User: The target is a DUF192 domain-containing protein from a Latescibacteria bacterium.

Target sequence: MSVHNKTRGTMLAKHLLTLNSNTYSTLRSLNRAGIPKNCALWIAPCRAIYTVGLKKTVDIAFLNRHGRVVSLYRNFPPDCIADSASGAVSAVELPPDALSESDTDVGDTIELDPT

Starting binder: DEDEYHVIYFLKKDKDKAIELVKKNRPEILEALKEVVKEIEEEEDEDESVYEIIYSSKEKKIVKRIGGKGDIYYLN

Backbone model:
């Protein structure tokens, strides 16, 4: 499953990860290596993310129920709280610079592609 | 009003960082988080075990803990 910016025609991530037992080794890596290149961590439901114990920055996009970006953070620091604008129901965490490299901004529509 | 979910995930070894972050920035969550952290401290698992805590602003309580021996749902 991949993550696309439908508005821009760009790809945010080739592989989607979720918080569950299959991602525990990935989450341990978050504290040392960050989210792997071409991966996105999907968190739903979510309107606030707490970056407890991370060793690297992350990019974050908060989405409403239609998949539209309502808030984003580029290179968000460890040990902080990322809050969203009203209406956010989910979030994607991405490697640093993924938002800039995909030309993603507030108002863009993000789509999950089951390929 | 819609329910708003705060997702707090961390390694067991970072539990004190989670407490400090919430104490400084979200004191309304602090007592609920302290209770769950006490349960985490009693788990017989590794310091690098992953925990995820989900707080509901509508219900004003932690509604779910993922990790350790398995998922715990804090229902009324």
């Amino acid at each position: 499953m991949s993550v696309h910016n439908k508005t821009r025609g760009t790809m945010l991530a080739k592989h989607l990860l979720t918080l569950n037992s299959n991602t525990y080794s990935t989450l341990r890596s978050l504290n040392r290596a960050g989210i792997p290149k071409n991966c996105a961590l999907w968190i739903a439901p979510c309107r606030a993310i707490y970056t407890v114990g991370l060793k690297k920055t992350v990019d974050i996009a908060f989405l409403n129920r239609h998949g539209r970006v309502v808030s984003l953070y580029r290179n968000f620091p460890p040990d902080c709280i990322a809050d969203s604008a009203s209406g956010a129901v989910s979030a994607v965490e991405l490697p640093p610079d993924a938002l800039s490299e995909s030309d993603t901004d507030v108002g863009d529509t993000i789509e999950l592609d089951p390929t | 009003d819609e329910d708003e979910y705060h997702v707090i995930y961390f390694l067991k070894k970072d539990k004190d960082k989670a407490i400090e972050l919430v104490k400084k920035n979200r004191p309304e969550i602090l007592e609920a988080l302290k209770e769950v952290v006490k349960e985490i401290e009693e788990e017989e698992d590794e310091d690098e075990s992953v925990y995820e805590i989900i707080y509901s602003s509508k219900e004003k309580k932690i509604v779910k803990r993922i990790g350790g021996k398995g998922d715990i749902y804090y229902l009324n």

Advisor: All structures and binding outcomes here are computer predictions, not measurements.

User: In the first trial, does E4Y show enhanced predicted affinity over the starting design?

Advisor: Yes, enhanced, and it is carried forward. The binder's loop residue Glu4 forms a salt bridge with target Arg47. Tyr4 gives that up but still lies against Arg47 and hydrogen-bonds to target Asp83. A ring that can cover the arginine while its hydroxyl reaches an acid seems worth more than the charge pair.

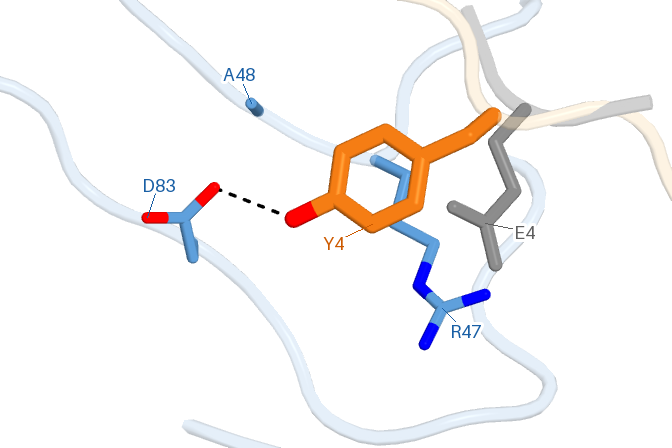
E4Y near target Arg47, Ala48 and Asp83, with the old side chain gray, the new one orange and target residues blue. Here and below, any dashes link polar atoms that lie close in one sampled model; the text goes by what most predictions agree on, which may be fewer bonds.

User: Should I expect Y9R with E31D to boost binding?

Advisor: Yes, a boost is predicted, and both are kept. In the binder's first strand, Tyr9 touches target Leu19, Leu41 and Ile43 and hydrogen-bonds to Glu93. Arg9 trades that packing for a salt bridge with Glu93. Binder position 31, in the second helix, has no lasting contact either way, so the charge pair is the likelier cause, though it is not tested alone.

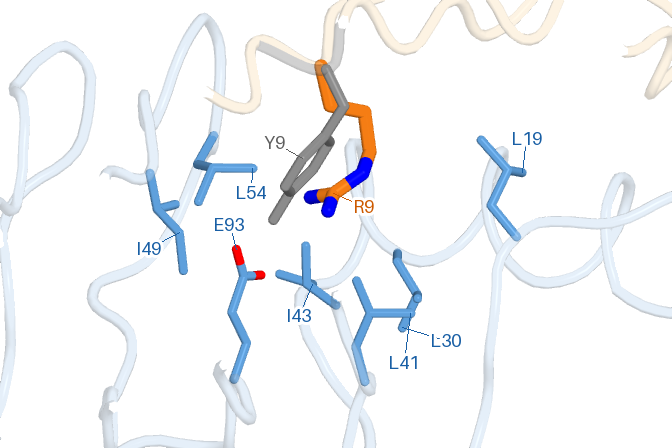
Y9R with target Leu19, Leu41, Ile43 and Glu93.

User: Would V7R, L11H, L21I and N25L together make a stronger or a weaker candidate?

Advisor: Weaker, the predictions suggest. Binder Arg7 keeps valine's contacts and adds hydrogen bonds to the target backbone, but puts a charge beside nonpolar target Ile43. In the binder's first helix, Ile21 loses leucine's hold on target Tyr50 and Cys80 while gaining Val52. His11 and Leu25 keep the old partners. Either of the larger changes could be responsible.

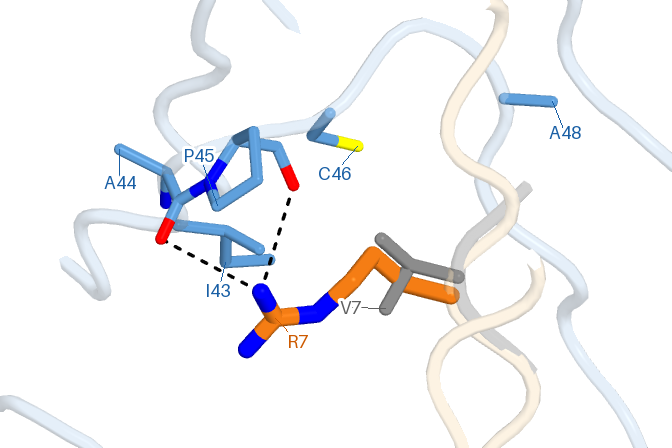
V7R with target Ile43, Ala44, Pro45 and Cys46.

User: Does combining Y4N, F10Y, E48M and K69R enhance affinity over the best design so far?

Advisor: No, predicted affinity is greatly diminished. Binder Asn4 hydrogen-bonds to target Arg47 but no longer reaches Asp83. Met48 touches target Arg28 and Arg32, yet removes a negative loop charge near them. Tyr10 still meets target Val52, and Arg69 makes no stable contact. The shorter residue at 4 and the missing acid are both plausible costs.

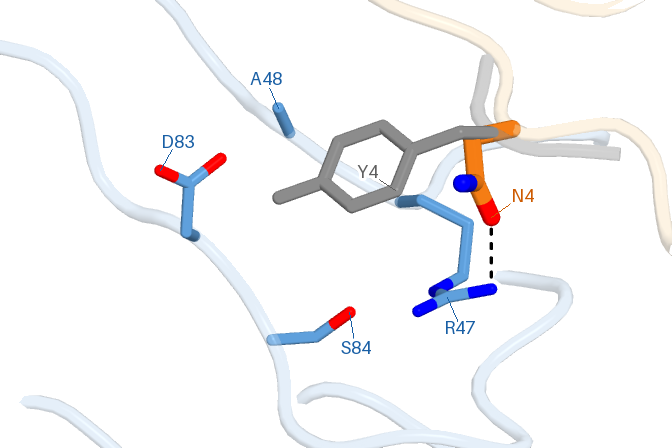
Y4N with target Arg47, Ala48 and Asp83.

User: Is a boost likely from R9E, L21N, E46N and S49L?

Advisor: No, expect a steep decline. The binder has no reliably predicted placement, so new contacts cannot be read. Previously, its Arg9 pairs with target Glu93 and its Leu21 nestles against target Tyr50 and Ile81, while loop residues 46 and 49 only graze the target. Reversing that charge and making the leucine polar could both hurt.

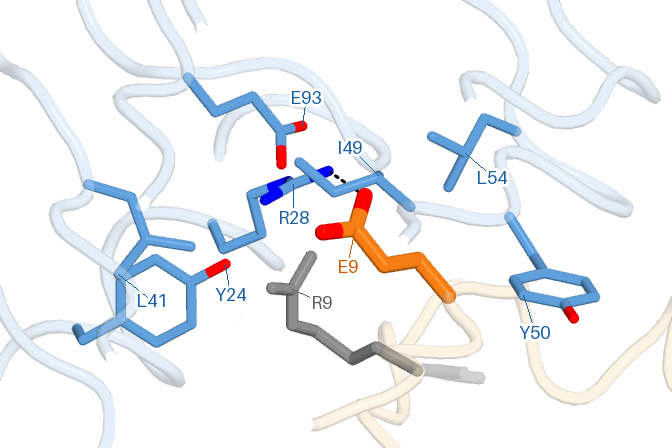
R9E with target Leu41, Tyr50, Leu54 and Glu93.

User: Would I8F, E52L, E59S and L75F give a stronger or a weaker candidate?

Advisor: Stronger, it seems from the modelling, and all four are carried forward. Binder Phe8 rests on target Tyr50 as isoleucine does, but offers an aromatic face. In the second strand, Leu52 replaces an acid against target Leu19, a better nonpolar match. Loop residues 59 and 75 stay out of steady contact. Better packing may explain the gain, but no single mutation can be credited.

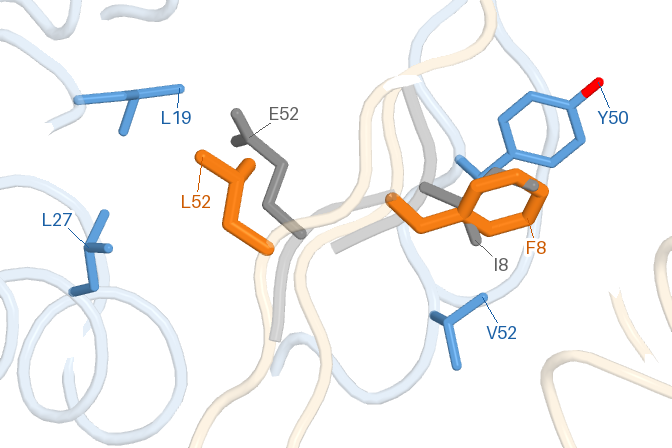
I8F and E52L with target Leu19, Leu27, Tyr50 and Val52.

User: Does the R9E and F10Y variant show enhanced affinity?

Advisor: No, it is predicted to be sharply diminished. Binder Arg9 bonds to target Asn31 and Glu93. Glu9 gains a backbone hydrogen bond to target Tyr50, but loses those partners and sets its negative charge near Glu93. Tyr10 only brushes target Val52, which phenylalanine leans on. Repulsion fits both trials containing Glu9, although Tyr10 may contribute.

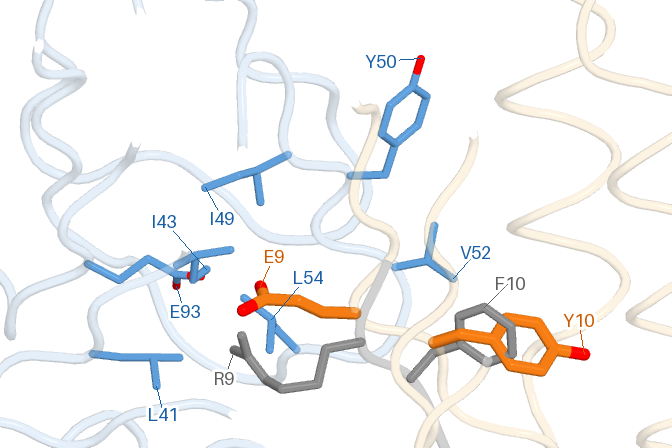
R9E and F10Y with target Tyr50, Val52, Leu54 and Glu93.

User: Should I expect E48Q alone to boost binding?

Advisor: No, a large decline is predicted. Binder Glu48 makes only glancing contact with target Arg28 and Arg32, and Gln48 actually sits more closely against Arg28. Elsewhere, binder Leu21 slips off target Tyr50. Since glutamine is nearly the same shape but neutral, the likely loss is electrostatic attraction, which needs no close contact.

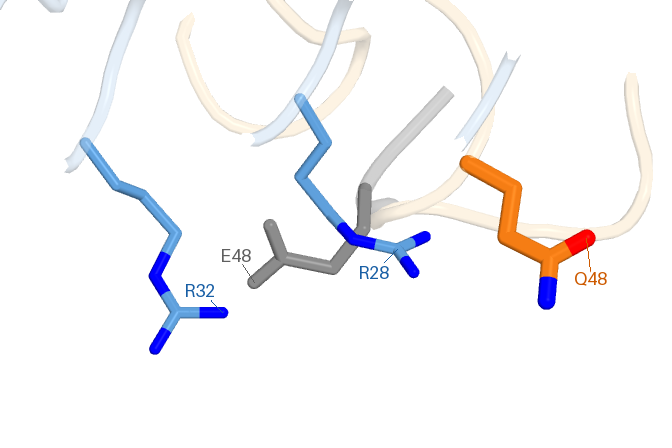
E48Q with target Arg28 and Arg32.

User: Stronger or weaker with Y5L, V7E, L11H and V50R?

Advisor: Much weaker in the predictions, and the binder shifts position. Its Leu5 and Glu7 preserve the backbone pairing with the target's strand, but Glu7 brings an acid near target Glu93. Binder Arg50 abandons valine's packing against target Tyr24, Leu27 and Arg28, and His11 leaves target Asn31. Charges in place of the two valines probably disrupt the fit.

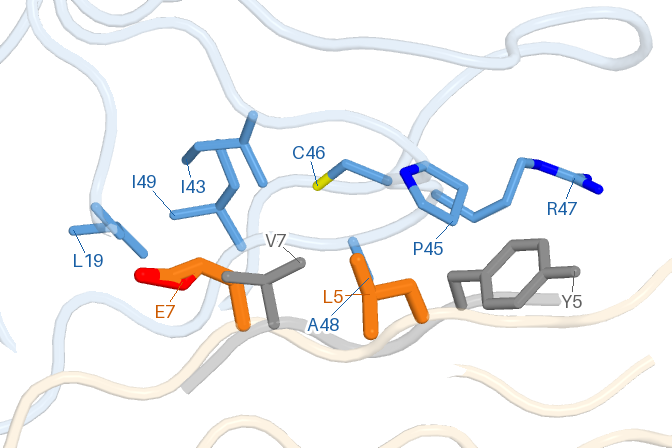
V7E and Y5L with target Ile43, Pro45, Cys46 and Arg47.

User: Is affinity enhanced by H6R, L11H, D71Y and Y73G?

Advisor: No, the computed affinity drops a long way. Binder Arg6 keeps histidine's hydrogen bond to target Tyr50, and His11 still touches target Asn31. Tyr71 loses a faint contact with target Ser21, and Gly73 removes a hydrogen bond to that residue's backbone. Glycine may also loosen the binder's fourth strand, but the cause is not isolated.

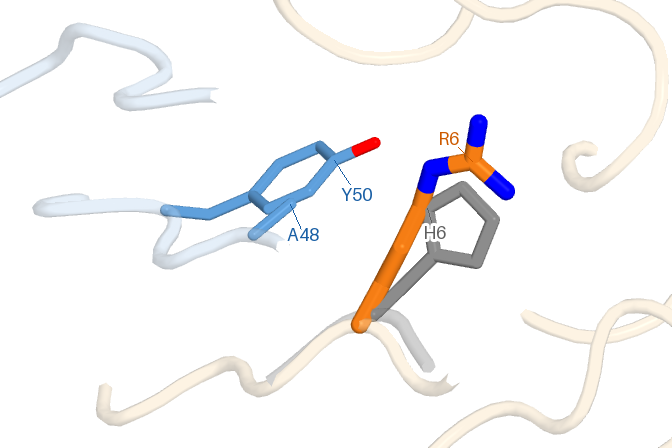
H6R with target Ala48 and Tyr50.

User: Should Y4V, A18I, L21H and D71A boost binding?

Advisor: No, expect a major decline. Binder Val4 scarcely reaches target Arg47 and cannot hydrogen-bond to Asp83. His21 loses leucine's contacts with target Tyr50 and Asp79. Ile18 stays on target Val52 while binder Phe10 comes off it, perhaps through crowding, and Ala71 gives up only a marginal contact. The loss may be spread over several sites.

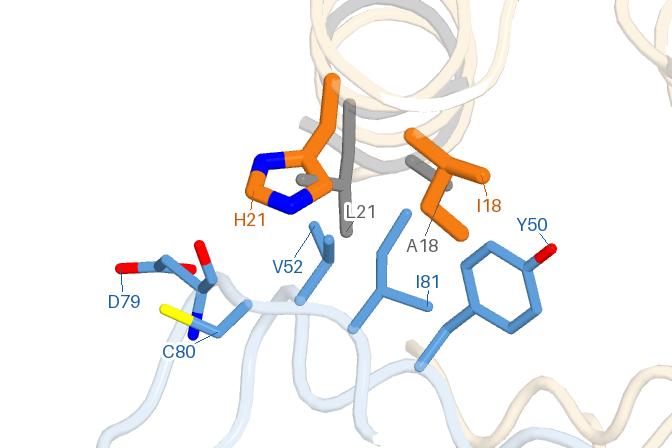
L21H and A18I with target Tyr50, Val52, Cys80 and Ile81.

User: Would Y4R, L21V, E48H and S49G be stronger or weaker?

Advisor: Far weaker, by prediction. Binder Arg4, His48 and Gly49 all lack stable target contacts, and the shorter Val21 misses target Tyr50 and Cys80. The variant thus gives up the tyrosine's link to target Asp83, the leucine's reach and the acid at 48, any of which could matter.

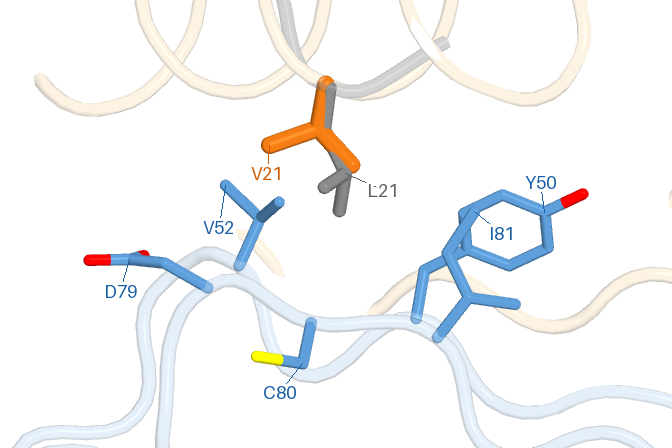
L21V with target Tyr50, Val52, Asp79 and Ile81.

User: Do F8Q and I54V enhance affinity?

Advisor: No, modelled affinity is much diminished. Binder Gln8 still touches target Tyr50, but with a polar amide instead of a ring. In the second strand, Val54 is a carbon shorter than isoleucine and loses target Pro45. Both reduce nonpolar surface, a plausible shared explanation.

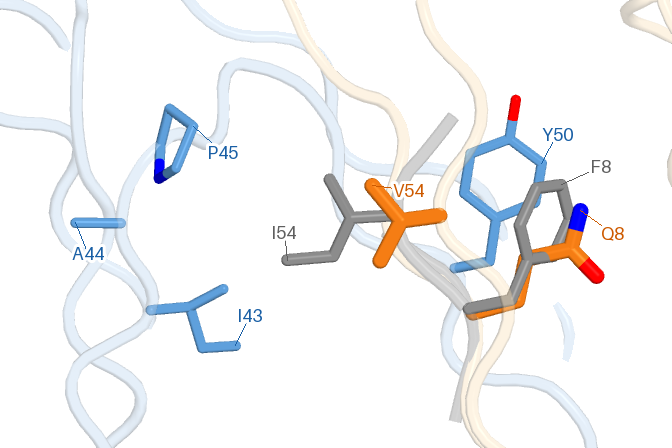
F8Q and I54V with target Pro45 and Tyr50.

User: Should I expect a boost from F10Q?

Advisor: No, expect a large decline. Binder Phe10 lies against target Val52, whereas Gln10 moves to Gly53, and binder Leu21 also loses target Tyr50. With only one mutation involved, this is good evidence that the position matters, probably because a nonpolar ring covers the valine better than an amide can.

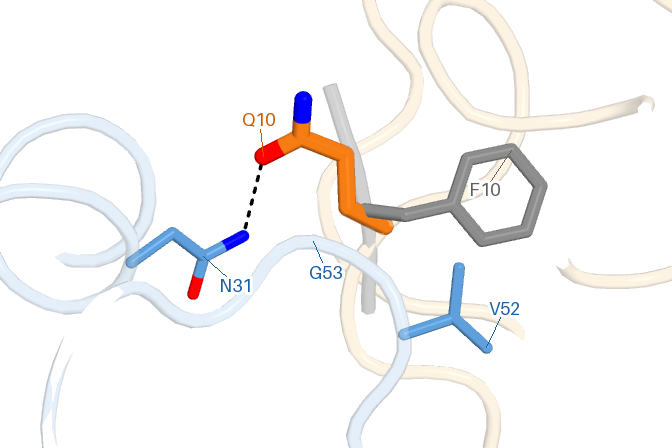
F10Q with target Asn31, Val52 and Gly53.

User: Would I29A with E48R be a stronger or a weaker candidate?

Advisor: Much weaker, the predictions indicate. Binder loop position 29 just grazes target Tyr50 with either side chain. Arg48 replaces the acid with a positive charge close to target Arg28. Repulsion is the likelier cause, in keeping with E48Q, though I29A is not tested separately.

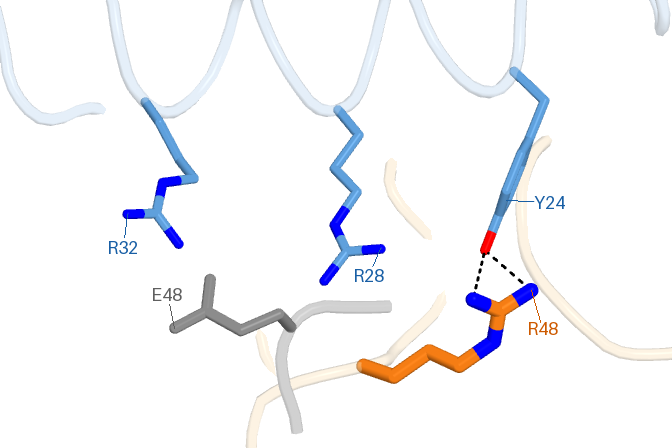
E48R with target Tyr24, Arg28 and Arg32.

User: Does the variant with Y5N, L11S, K17R and E48D show enhanced affinity?

Advisor: No, predicted affinity is comparable, and the best design so far stands. Binder Asn5 keeps tyrosine's contacts, including the backbone pairing, while Ser11 loses target Asn31. Arg17, like lysine, sits near target Lys55 but adds a salt bridge to Asp79. Asp48 stays negative and pairs with target Arg28 and Arg32. Gains and losses may cancel.

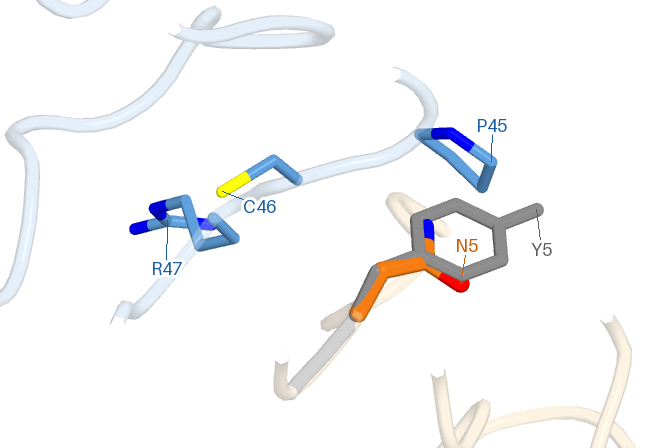
Y5N with target Pro45, Cys46 and Arg47.

User: Which design is best overall?

Advisor: The one from the sixth trial, carrying E4Y, I8F, Y9R, E31D, E52L, E59S and L75F. It is predicted to bind far better than the start, with a confidently modelled interface.

Final binder: DEDYYHVFRFLKKDKDKAIELVKKNRPEILDALKEVVKEIEEEEDEDESVYLIIYSSKSKKIVKRIGGKGDIYYFN

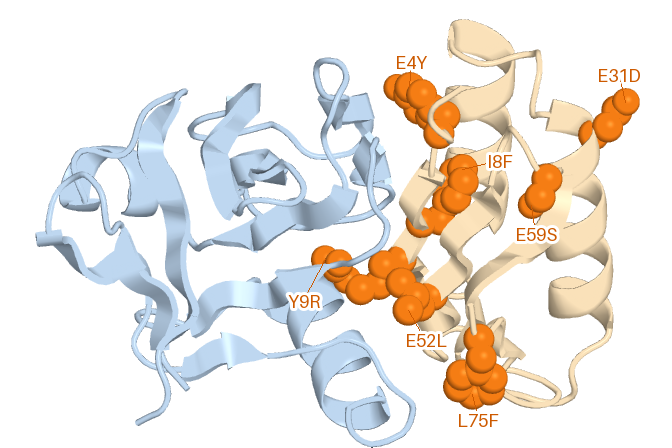
The final complex, with the target pale blue, the binder pale orange and side chains that differ from the start as orange spheres.

User: What does this target want from a binder?

Advisor: The predictions favor a binder strand whose backbone, at positions 5 and 7, pairs with target Arg47, Ala48 and Tyr50. Single mutations support tyrosine at binder position 4, bridging target Arg47 and Asp83, phenylalanine at 10 against target Val52, and an acid at 48 near target Arg28 and Arg32.

Combined mutations suggest, less firmly, arginine at binder position 9 for target Glu93, and nonpolar packing elsewhere: Phe8 and Leu21 on target Tyr50, Leu52 on target Leu19, and Ile54 on target Pro45. Binder positions 5 and 11 appear more forgiving.

The predictions argue against an acid at binder position 9, neutral or positive residues at 48, charges replacing Val7 or Val50, and smaller or more polar side chains at the main packing sites.